Researcher: The target is a DUF1893 domain-containing protein from a Candidatus Bathyarchaeota archaeon, or possibly one domain of it: MDDPQIAAYELKSRDVNLLIVKNGSVLYQSSDPGIAGFLRAIDECGPDLYSSTVADKIVGRAVAMLCLYCKIRYVYAVSMTEGAHKLLTEMNVPHISETYIQKLMNRQGTDLCPFERAIKGINDPEEAYKILKKFSTEIKMKASNPFQIEPSRLG

The starting design is a 65-residue minibinder: MILQVKDKNGKLWYEQDLSGIKMASQPLPDGSTVEAEYKDGKYIVKAIKPDGTEAKDPIIILSEN

Here is the predicted structure of the unmutated complex.
Amino acid sequence: MDDPQIAAYELKSRDVNLLIVKNGSVLYQSSDPGIAGFLRAIDECGPDLYSSTVADKIVGRAVAMLCLYCKIRYVYAVSMTEGAHKLLTEMNVPHISETYIQKLMNRQGTDLCPFERAIKGINDPEEAYKILKKFSTEIKMKASNPFQIEPSRLG
Amino acid sequence: MILQVKDKNGKLWYEQDLSGIKMASQPLPDGSTVEAEYKDGKYIVKAIKPDGTEAKDPIIILSEN
């Protein structure tokens, strides 16, 4: 099996959200929600991500931008958004997806997923990475200090 | 269903089993990109040059296993 086949197979057999393969071996895996797993992979693997293969259950523009930032060689998706497909195609990144969806929505279904919204209109992968990392850090800080993030309890 | 893309001399450039796949995109050695999309019960496959026109040199073959 080549790296794309390994990545697709291992993503499903391990039942994880993100799996990265390089030189015939699993380099990283995560079941963290959203893009948190990919951002942690960047922190932990650094340059080892260059020219690796990414398999991910849900690939929106945010994940696609991280793939471009890391110079990912190939993307396998279970679900891919139209925006991610267009972006990867324009940037000559080979990819396949089992299904496709128009957009990633927030939990209420009223707007884009917050990460997708945060990079709306951003075309530079390095800029997208910085925005996504900053936004992810802000969410973690709010979750770790519930008194600072409970304004809905006050009304 | 198996997608093969060959050059004008029959050299294989790309092969992909499309079973369970609705969308695929692969850059080719001639600078074009082959795109496969499953719509309305069939695959639509084209090789497109960067200028948006269809590339004529790639030979596209769809075969059932």

Where do they meet?

Modeller: The binder's third strand pairs with a target strand through backbone hydrogen bonds, from binder Lys22, Met23 and Ser25 to target His95, Ser97 and the adjoining Glu98. Binder Met23 and Ser25 also reach a target helix, at His85 and Thr89 respectively. Every structure and binding effect here is computed, a model's judgement of the interface rather than a measurement. Each binder variant is built on and compared with the incumbent, the best design so far.

Researcher: What does alanine 24 to serine do?

Modeller: It is predicted to be severely damaging. Binder Ala24, in the pairing strand, rests against target Ile96, and with serine the model cannot place the binder reliably. A hydroxyl may be poorly suited to that hydrophobic neighbour.

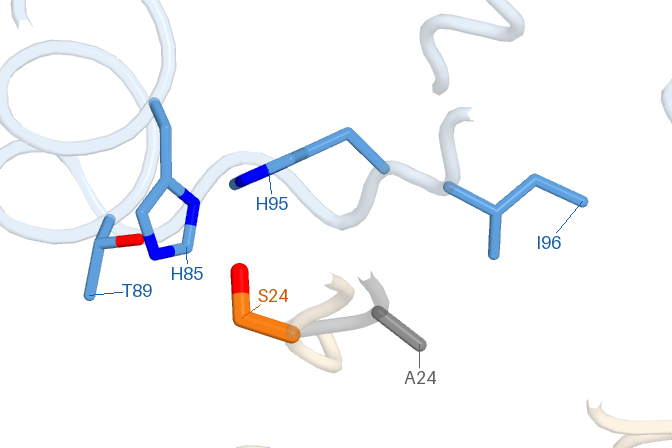
Alanine 24 to serine, overlaid on the earlier pose, with the old side chain gray, the new one orange, and target His85, Thr89, His95 and Ile96 blue. These views use one predicted model apiece and draw its polar contacts as dashes; a bond that most other predictions lack is treated as absent in the text.

Researcher: And methionine 23 to tryptophan?

Modeller: Predicted affinity decreases. Methionine lies against target His85 and Tyr100. Tryptophan keeps both and adds target Met80, Thr81 and Glu82, but binder Ile21 and Lys22 lose packing against target Glu98. The bulky ring may gain its contacts by unsettling the neighbouring stretch.

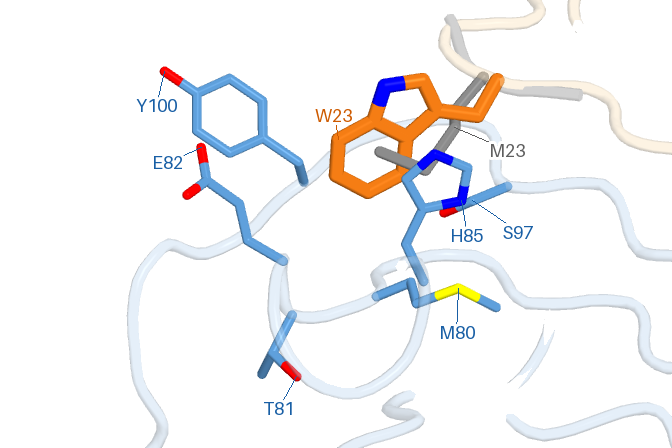
Methionine 23 to tryptophan, with target Met80, Glu82, His85 and Tyr100.

Researcher: What about serine 25 to tyrosine?

Modeller: That is expected to reduce affinity. Serine hydrogen-bonds to target Thr89 and sits against His95. Tyrosine reaches further, bonding to the target's Thr89 backbone and Asn92, while binder Ile21 loses touch with target Ser97. Accommodating the ring may shift the strand.

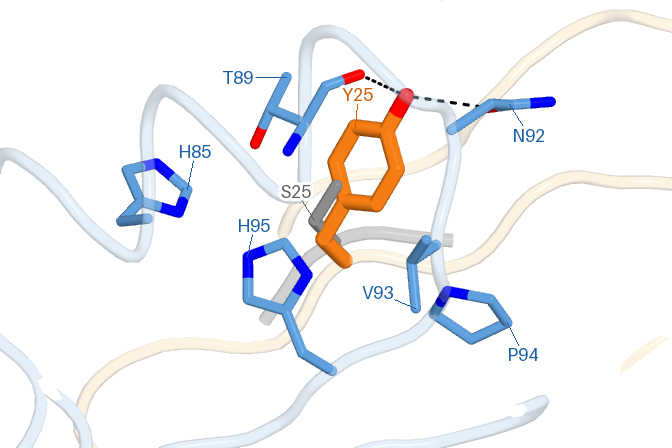
Serine 25 to tyrosine, with target Thr89, Asn92, Val93 and His95.

Researcher: How does lysine 8 to proline fare together with serine 19 to threonine?

Modeller: The pair is predicted to strengthen binding greatly, and this variant becomes the incumbent. Both positions lie in binder loops, with no lasting target contact before or after. Binder Met23 gains packing against target Met80, but that hardly explains so large an effect. Proline and threonine might restrict loop flexibility, though neither can be credited separately.

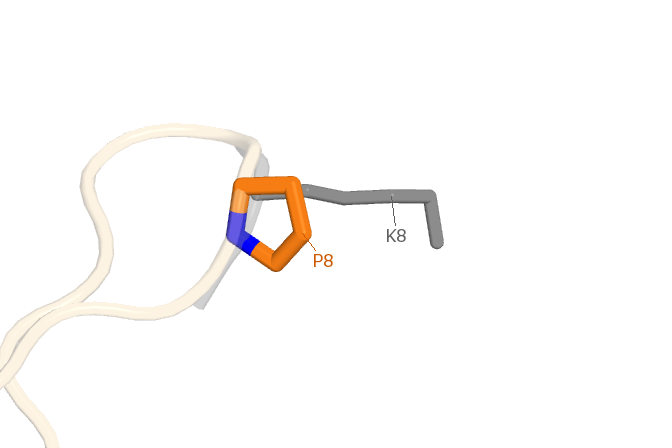
Lysine 8 to proline, with no target residue near enough to draw.

Researcher: What happens with proline 27 to isoleucine?

Modeller: The variant is much less likely to bind, by the model. Either residue at this third-strand position touches target Asn92 and Pro94. Elsewhere, binder Ala24 leaves target Ile96, while binder Gln26 and Glu37 pick up target Pro94 and His85 respectively. Proline's rigid ring may hold the strand in a better position.

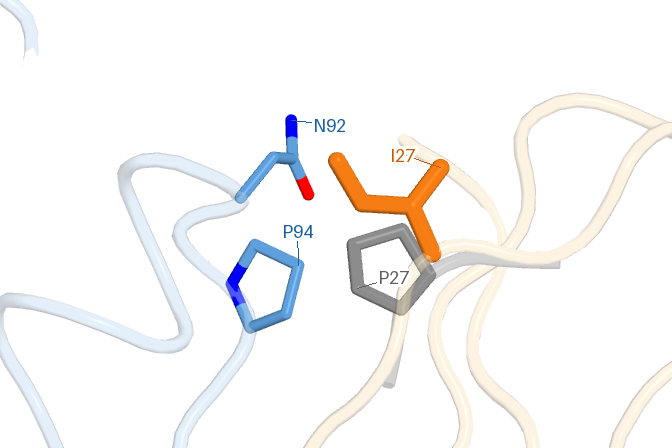
Proline 27 to isoleucine, with target Asn92 and Pro94.

Researcher: And isoleucine 21 to valine with alanine 24 to phenylalanine?

Modeller: Predicted affinity falls sharply. In the incumbent, the binder's loop residue Ile21 covers target Ile96, Ser97 and Glu98, and binder Ala24 also meets that isoleucine. The variant has no dependable bound arrangement. Valine could remove useful packing, or phenylalanine could crowd the strand, but the effects cannot be separated.

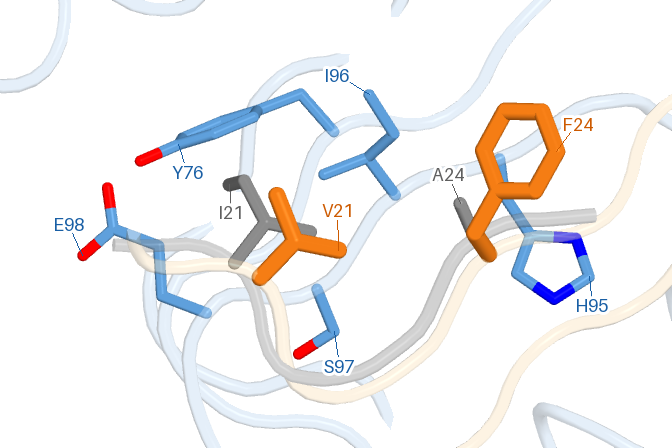
Isoleucine 21 to valine and alanine 24 to phenylalanine, with target Tyr76, Ile96, Ser97 and Glu98.

Researcher: What does glutamine 26 to glutamate do?

Modeller: It is predicted to weaken binding greatly. Glutamine, in the pairing strand, only grazes target Tyr74 and Pro94, yet glutamate leaves the binder's placement uncertain. Those light contacts explain little. Since the side chains are similar in shape, the added charge is a plausible cause.

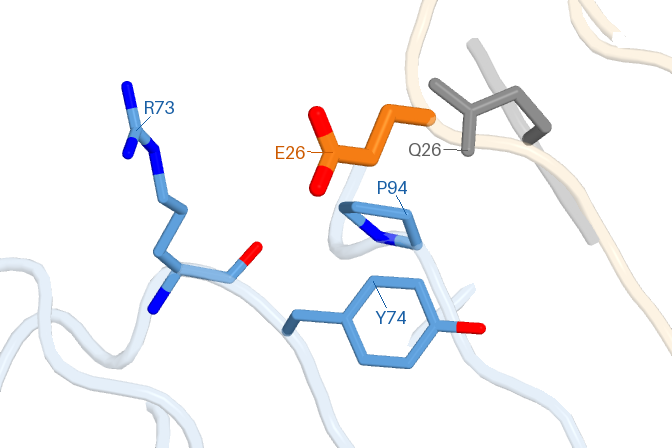
Glutamine 26 to glutamate, overlaid on the earlier pose, with target Arg73, Tyr74 and Pro94.

Researcher: What about serine 25 to leucine plus proline 27 to tyrosine?

Modeller: Together they are predicted to be highly damaging, and no convincing complex emerges. Leucine lacks the hydroxyl that bonds to target Thr89, and tyrosine replaces the compact ring beside target Asn92 and Pro94. Either substitution, or both, could be responsible.

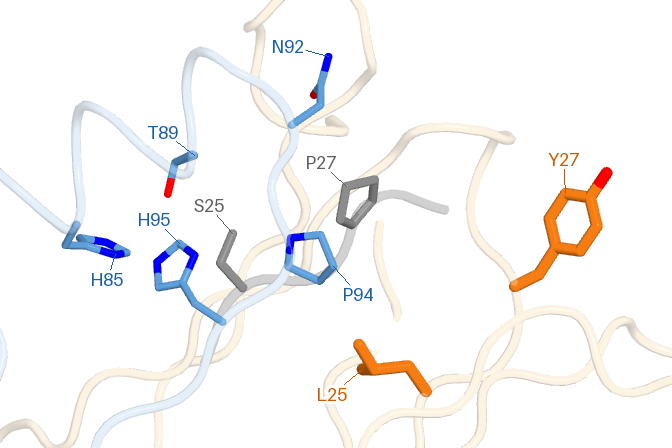
Serine 25 to leucine and proline 27 to tyrosine, overlaid on the earlier pose, with target Thr89, Asn92, Pro94 and His95.

Researcher: And glutamine 26 to arginine?

Modeller: A large loss of affinity is expected. Arginine settles against target Pro94, which glutamine only brushes, while binder Met23 loses target Met80. With both charges faring badly, this position may prefer a neutral side chain.

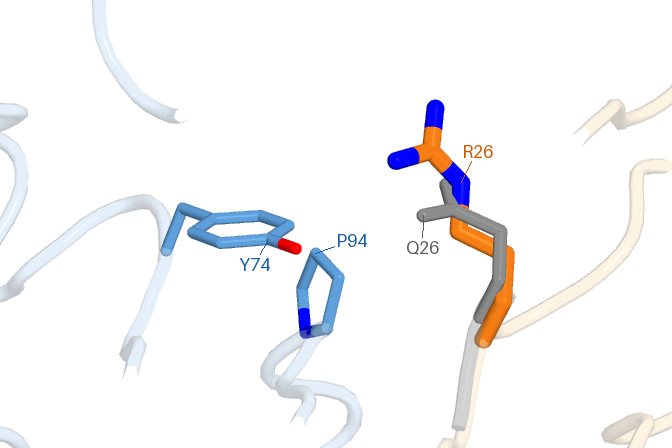
Glutamine 26 to arginine, with target Tyr74 and Pro94.

Researcher: How does serine 25 to isoleucine fare with glutamate 35 to glutamine?

Modeller: Predicted affinity decreases steeply. Isoleucine keeps the backbone bond to target His95 and touches His85, but gives up serine's bond to Thr89. On the binder's fourth strand, Glu35 hydrogen-bonds to target His85, whereas glutamine merely skims target Thr89. Both substitutions remove polar links to the helix, so either may contribute.

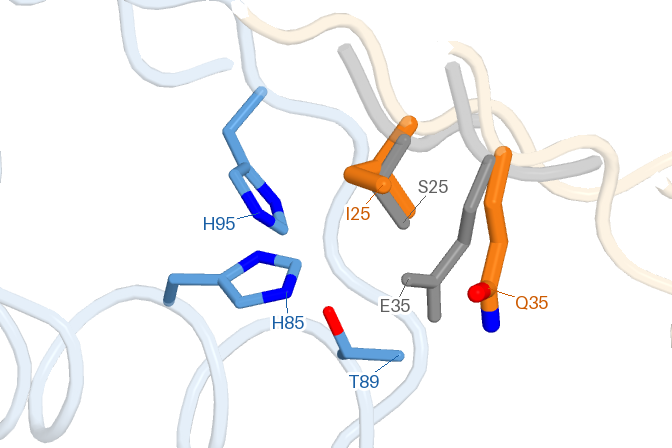
Serine 25 to isoleucine and glutamate 35 to glutamine, with target His85, Thr89 and His95.

Researcher: What about lysine 22 to serine with proline 27 to leucine?

Modeller: By the model, this variant is far less likely to bind. Serine preserves the strand pairing and adds bonds to the target backbone at Glu98 and Tyr100, but loses lysine's packing along target Glu98 and Thr99. Leucine retains target Asn92 but not Pro94, which binder Gln26 now meets. The lost packing may outweigh the new bonds.

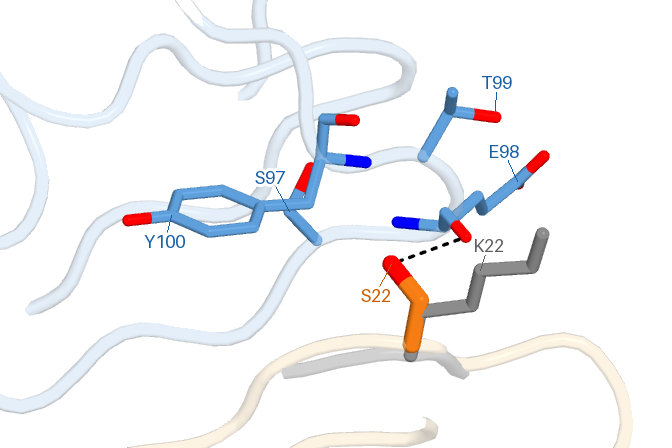
Lysine 22 to serine, with target Ser97, Glu98, Thr99 and Tyr100.

Researcher: And serine 25 to histidine?

Modeller: It is expected to reduce affinity greatly. Histidine touches target Thr89 without serine's hydrogen bond, although the backbone bond to target His95 survives. Binder Ile21 also loses target Ser97 and Glu98, and binder Met23 loses target Met80. As with tyrosine, a ring here seems to disturb packing further along the chain.

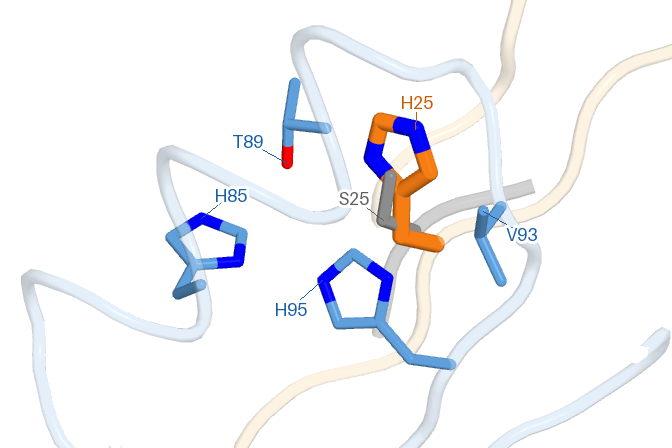
Serine 25 to histidine, with target His85, Thr89, Val93 and His95.

Researcher: What does methionine 23 to threonine do?

Modeller: Binding is predicted to weaken drastically. Methionine spans target Met80, His85 and Tyr100, and with threonine the model finds no trustworthy placement. A short, polar side chain probably cannot fill that space.

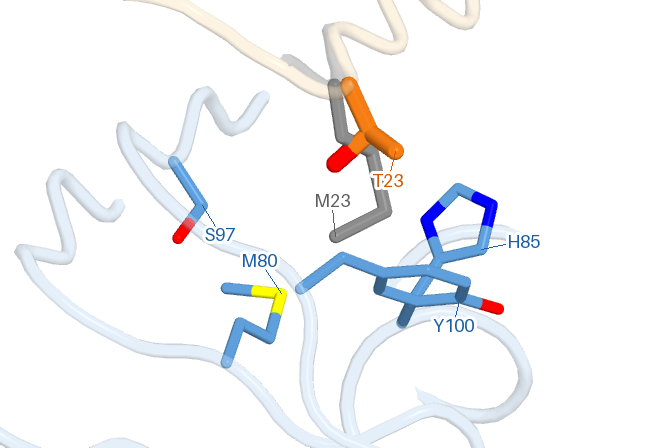
Methionine 23 to threonine, overlaid on the earlier pose, with target Met80, His85, Ser97 and Tyr100.

Researcher: What about proline 27 to leucine alone?

Modeller: That is predicted to be severely damaging. Proline's fit against target Asn92 and Pro94 gives way to an uncertain complex. Leucine could therefore account for the loss in its earlier pairing with binder Ser22. Alongside the isoleucine result, this suggests that hydrophobicity cannot replace proline's shape.

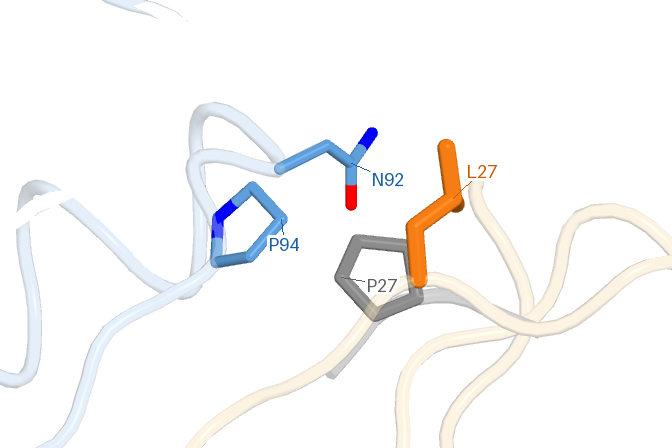
Proline 27 to leucine, with target Asn92 and Pro94.

Researcher: And methionine 23 to leucine?

Modeller: Predicted affinity increases greatly, making this the incumbent. Leucine keeps the packing against target His85 and Tyr100 and the backbone bond to Ser97, while dropping Met80. Binder Glu35 gains packing against target His85, and binder Ala24 loses target Ile96. Leucine is hydrophobic and similar in size to methionine but less flexible, so it may cost less to fix in place.

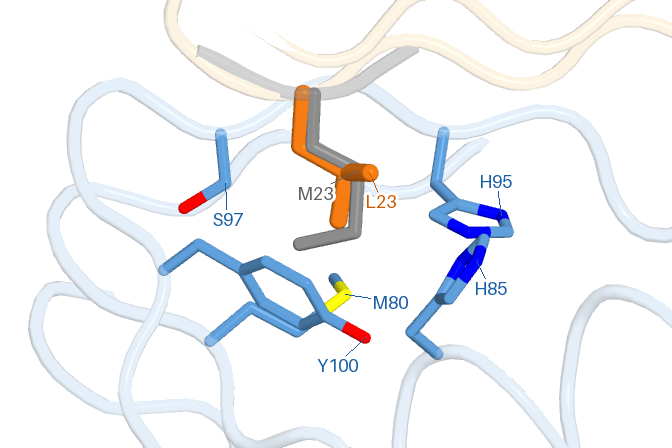
Methionine 23 to leucine, with target Met80, His85, Ser97 and Tyr100.

Researcher: How does glutamate 37 to arginine fare?

Modeller: It is predicted to be advantageous and is carried forward. Glutamate, on the binder's fourth strand, lies against target Tyr100. Arginine keeps that contact and forms a salt bridge with target Glu82, plausibly replacing repulsion with attraction. Target Tyr100 also gains packing from binder Lys22 and a hydrogen bond with the backbone of binder Tyr38.

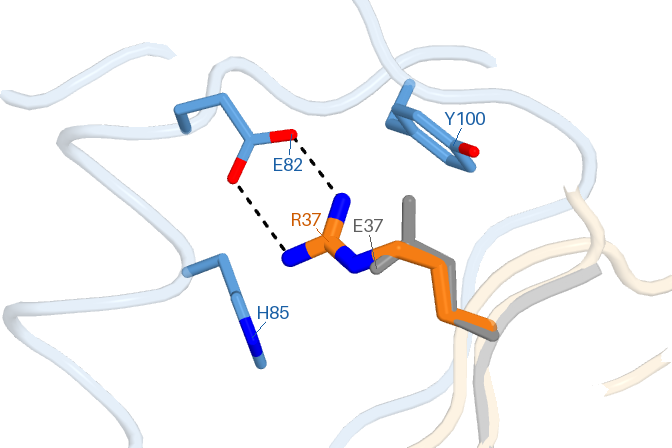
Glutamate 37 to arginine, with target Glu82, His85 and Tyr100.

Researcher: What happens with arginine 37 to serine?

Modeller: It is expected to reduce affinity, so arginine stays. Serine makes no persistent target contact, losing both the salt bridge to Glu82 and the packing against Tyr100. Binder Tyr38 loses its backbone bond too. This supports a role for arginine's reach and charge.

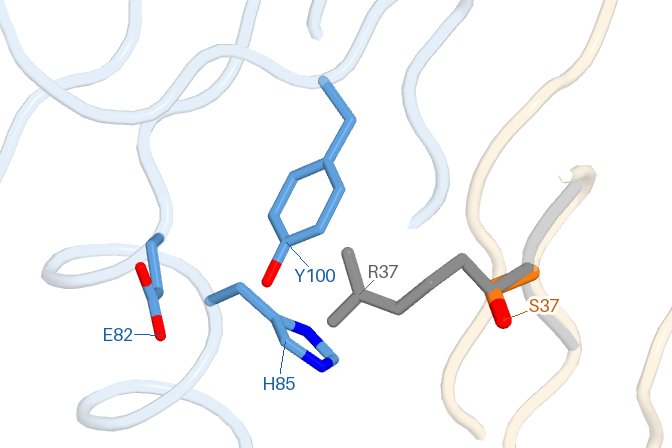
Arginine 37 to serine, with target Glu82, His85 and Tyr100.

Researcher: And serine 25 to threonine?

Modeller: It is predicted to be tolerated, with essentially no change, and the incumbent keeps serine. Threonine trades the hydrogen bond to target Thr89 for one to His95, keeps the strand pairing and nestles against target His85 and Thr89. Binder Gln16 loses target Ile96. A small hydroxyl-bearing residue seems to matter more than its exact partner.

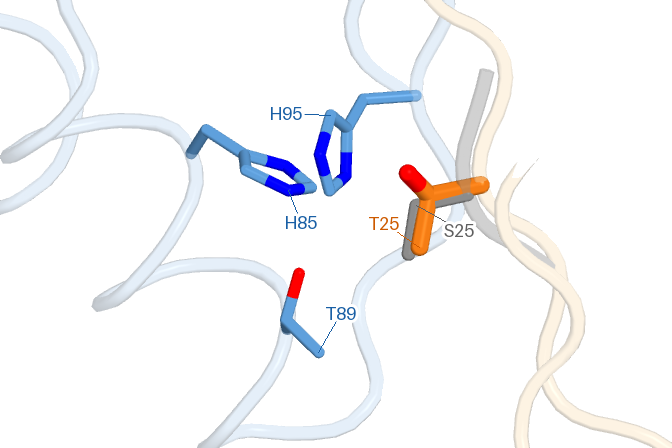
Serine 25 to threonine, with target His85, Thr89 and His95.

Researcher: Which design is best overall?

Modeller: The one combining lysine 8 to proline, serine 19 to threonine, methionine 23 to leucine and glutamate 37 to arginine. It is predicted to bind far better than the start, with a confidently modelled interface: MILQVKDPNGKLWYEQDLTGIKLASQPLPDGSTVEARYKDGKYIVKAIKPDGTEAKDPIIILSEN

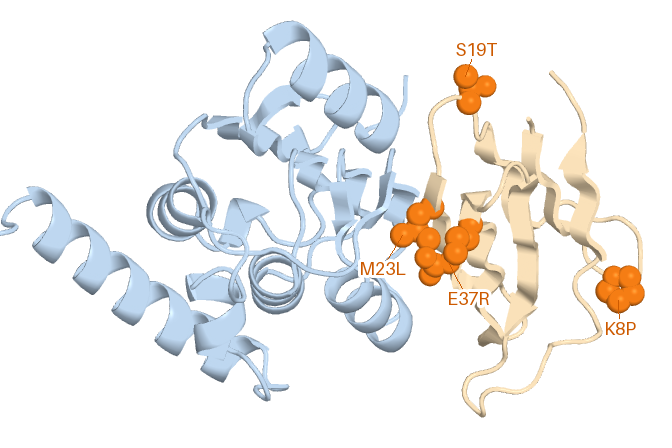
The whole final complex, with the target pale blue, the binder pale orange and side chains that differ from the start as orange spheres.

Researcher: What does this target want from a binder?

Modeller: The predictions favor a strand whose backbone pairs with target His95, Ser97 and Glu98. Along it, they favor a medium-sized hydrophobic residue at binder position 23, preferably leucine, against target His85 and Tyr100. Binder position 25 suits serine or threonine, and position 27 suits proline, beside target Asn92 and Pro94.

On the next binder strand, arginine is favored at 37, opposite target Glu82. Binder Glu35 bonds to target His85, and binder Ile21 and Lys22 add packing around target Glu98, though none of these three is tested alone. Away from the interface, binder Pro8 and Thr19 are favored as a pair.

The predictions argue against serine in place of the binder's Ala24, tryptophan or threonine at 23, rings at 25, either charge at 26, and replacing Pro27. Extra contacts from a larger side chain are a poor bargain when they disturb the fit of the paired strand.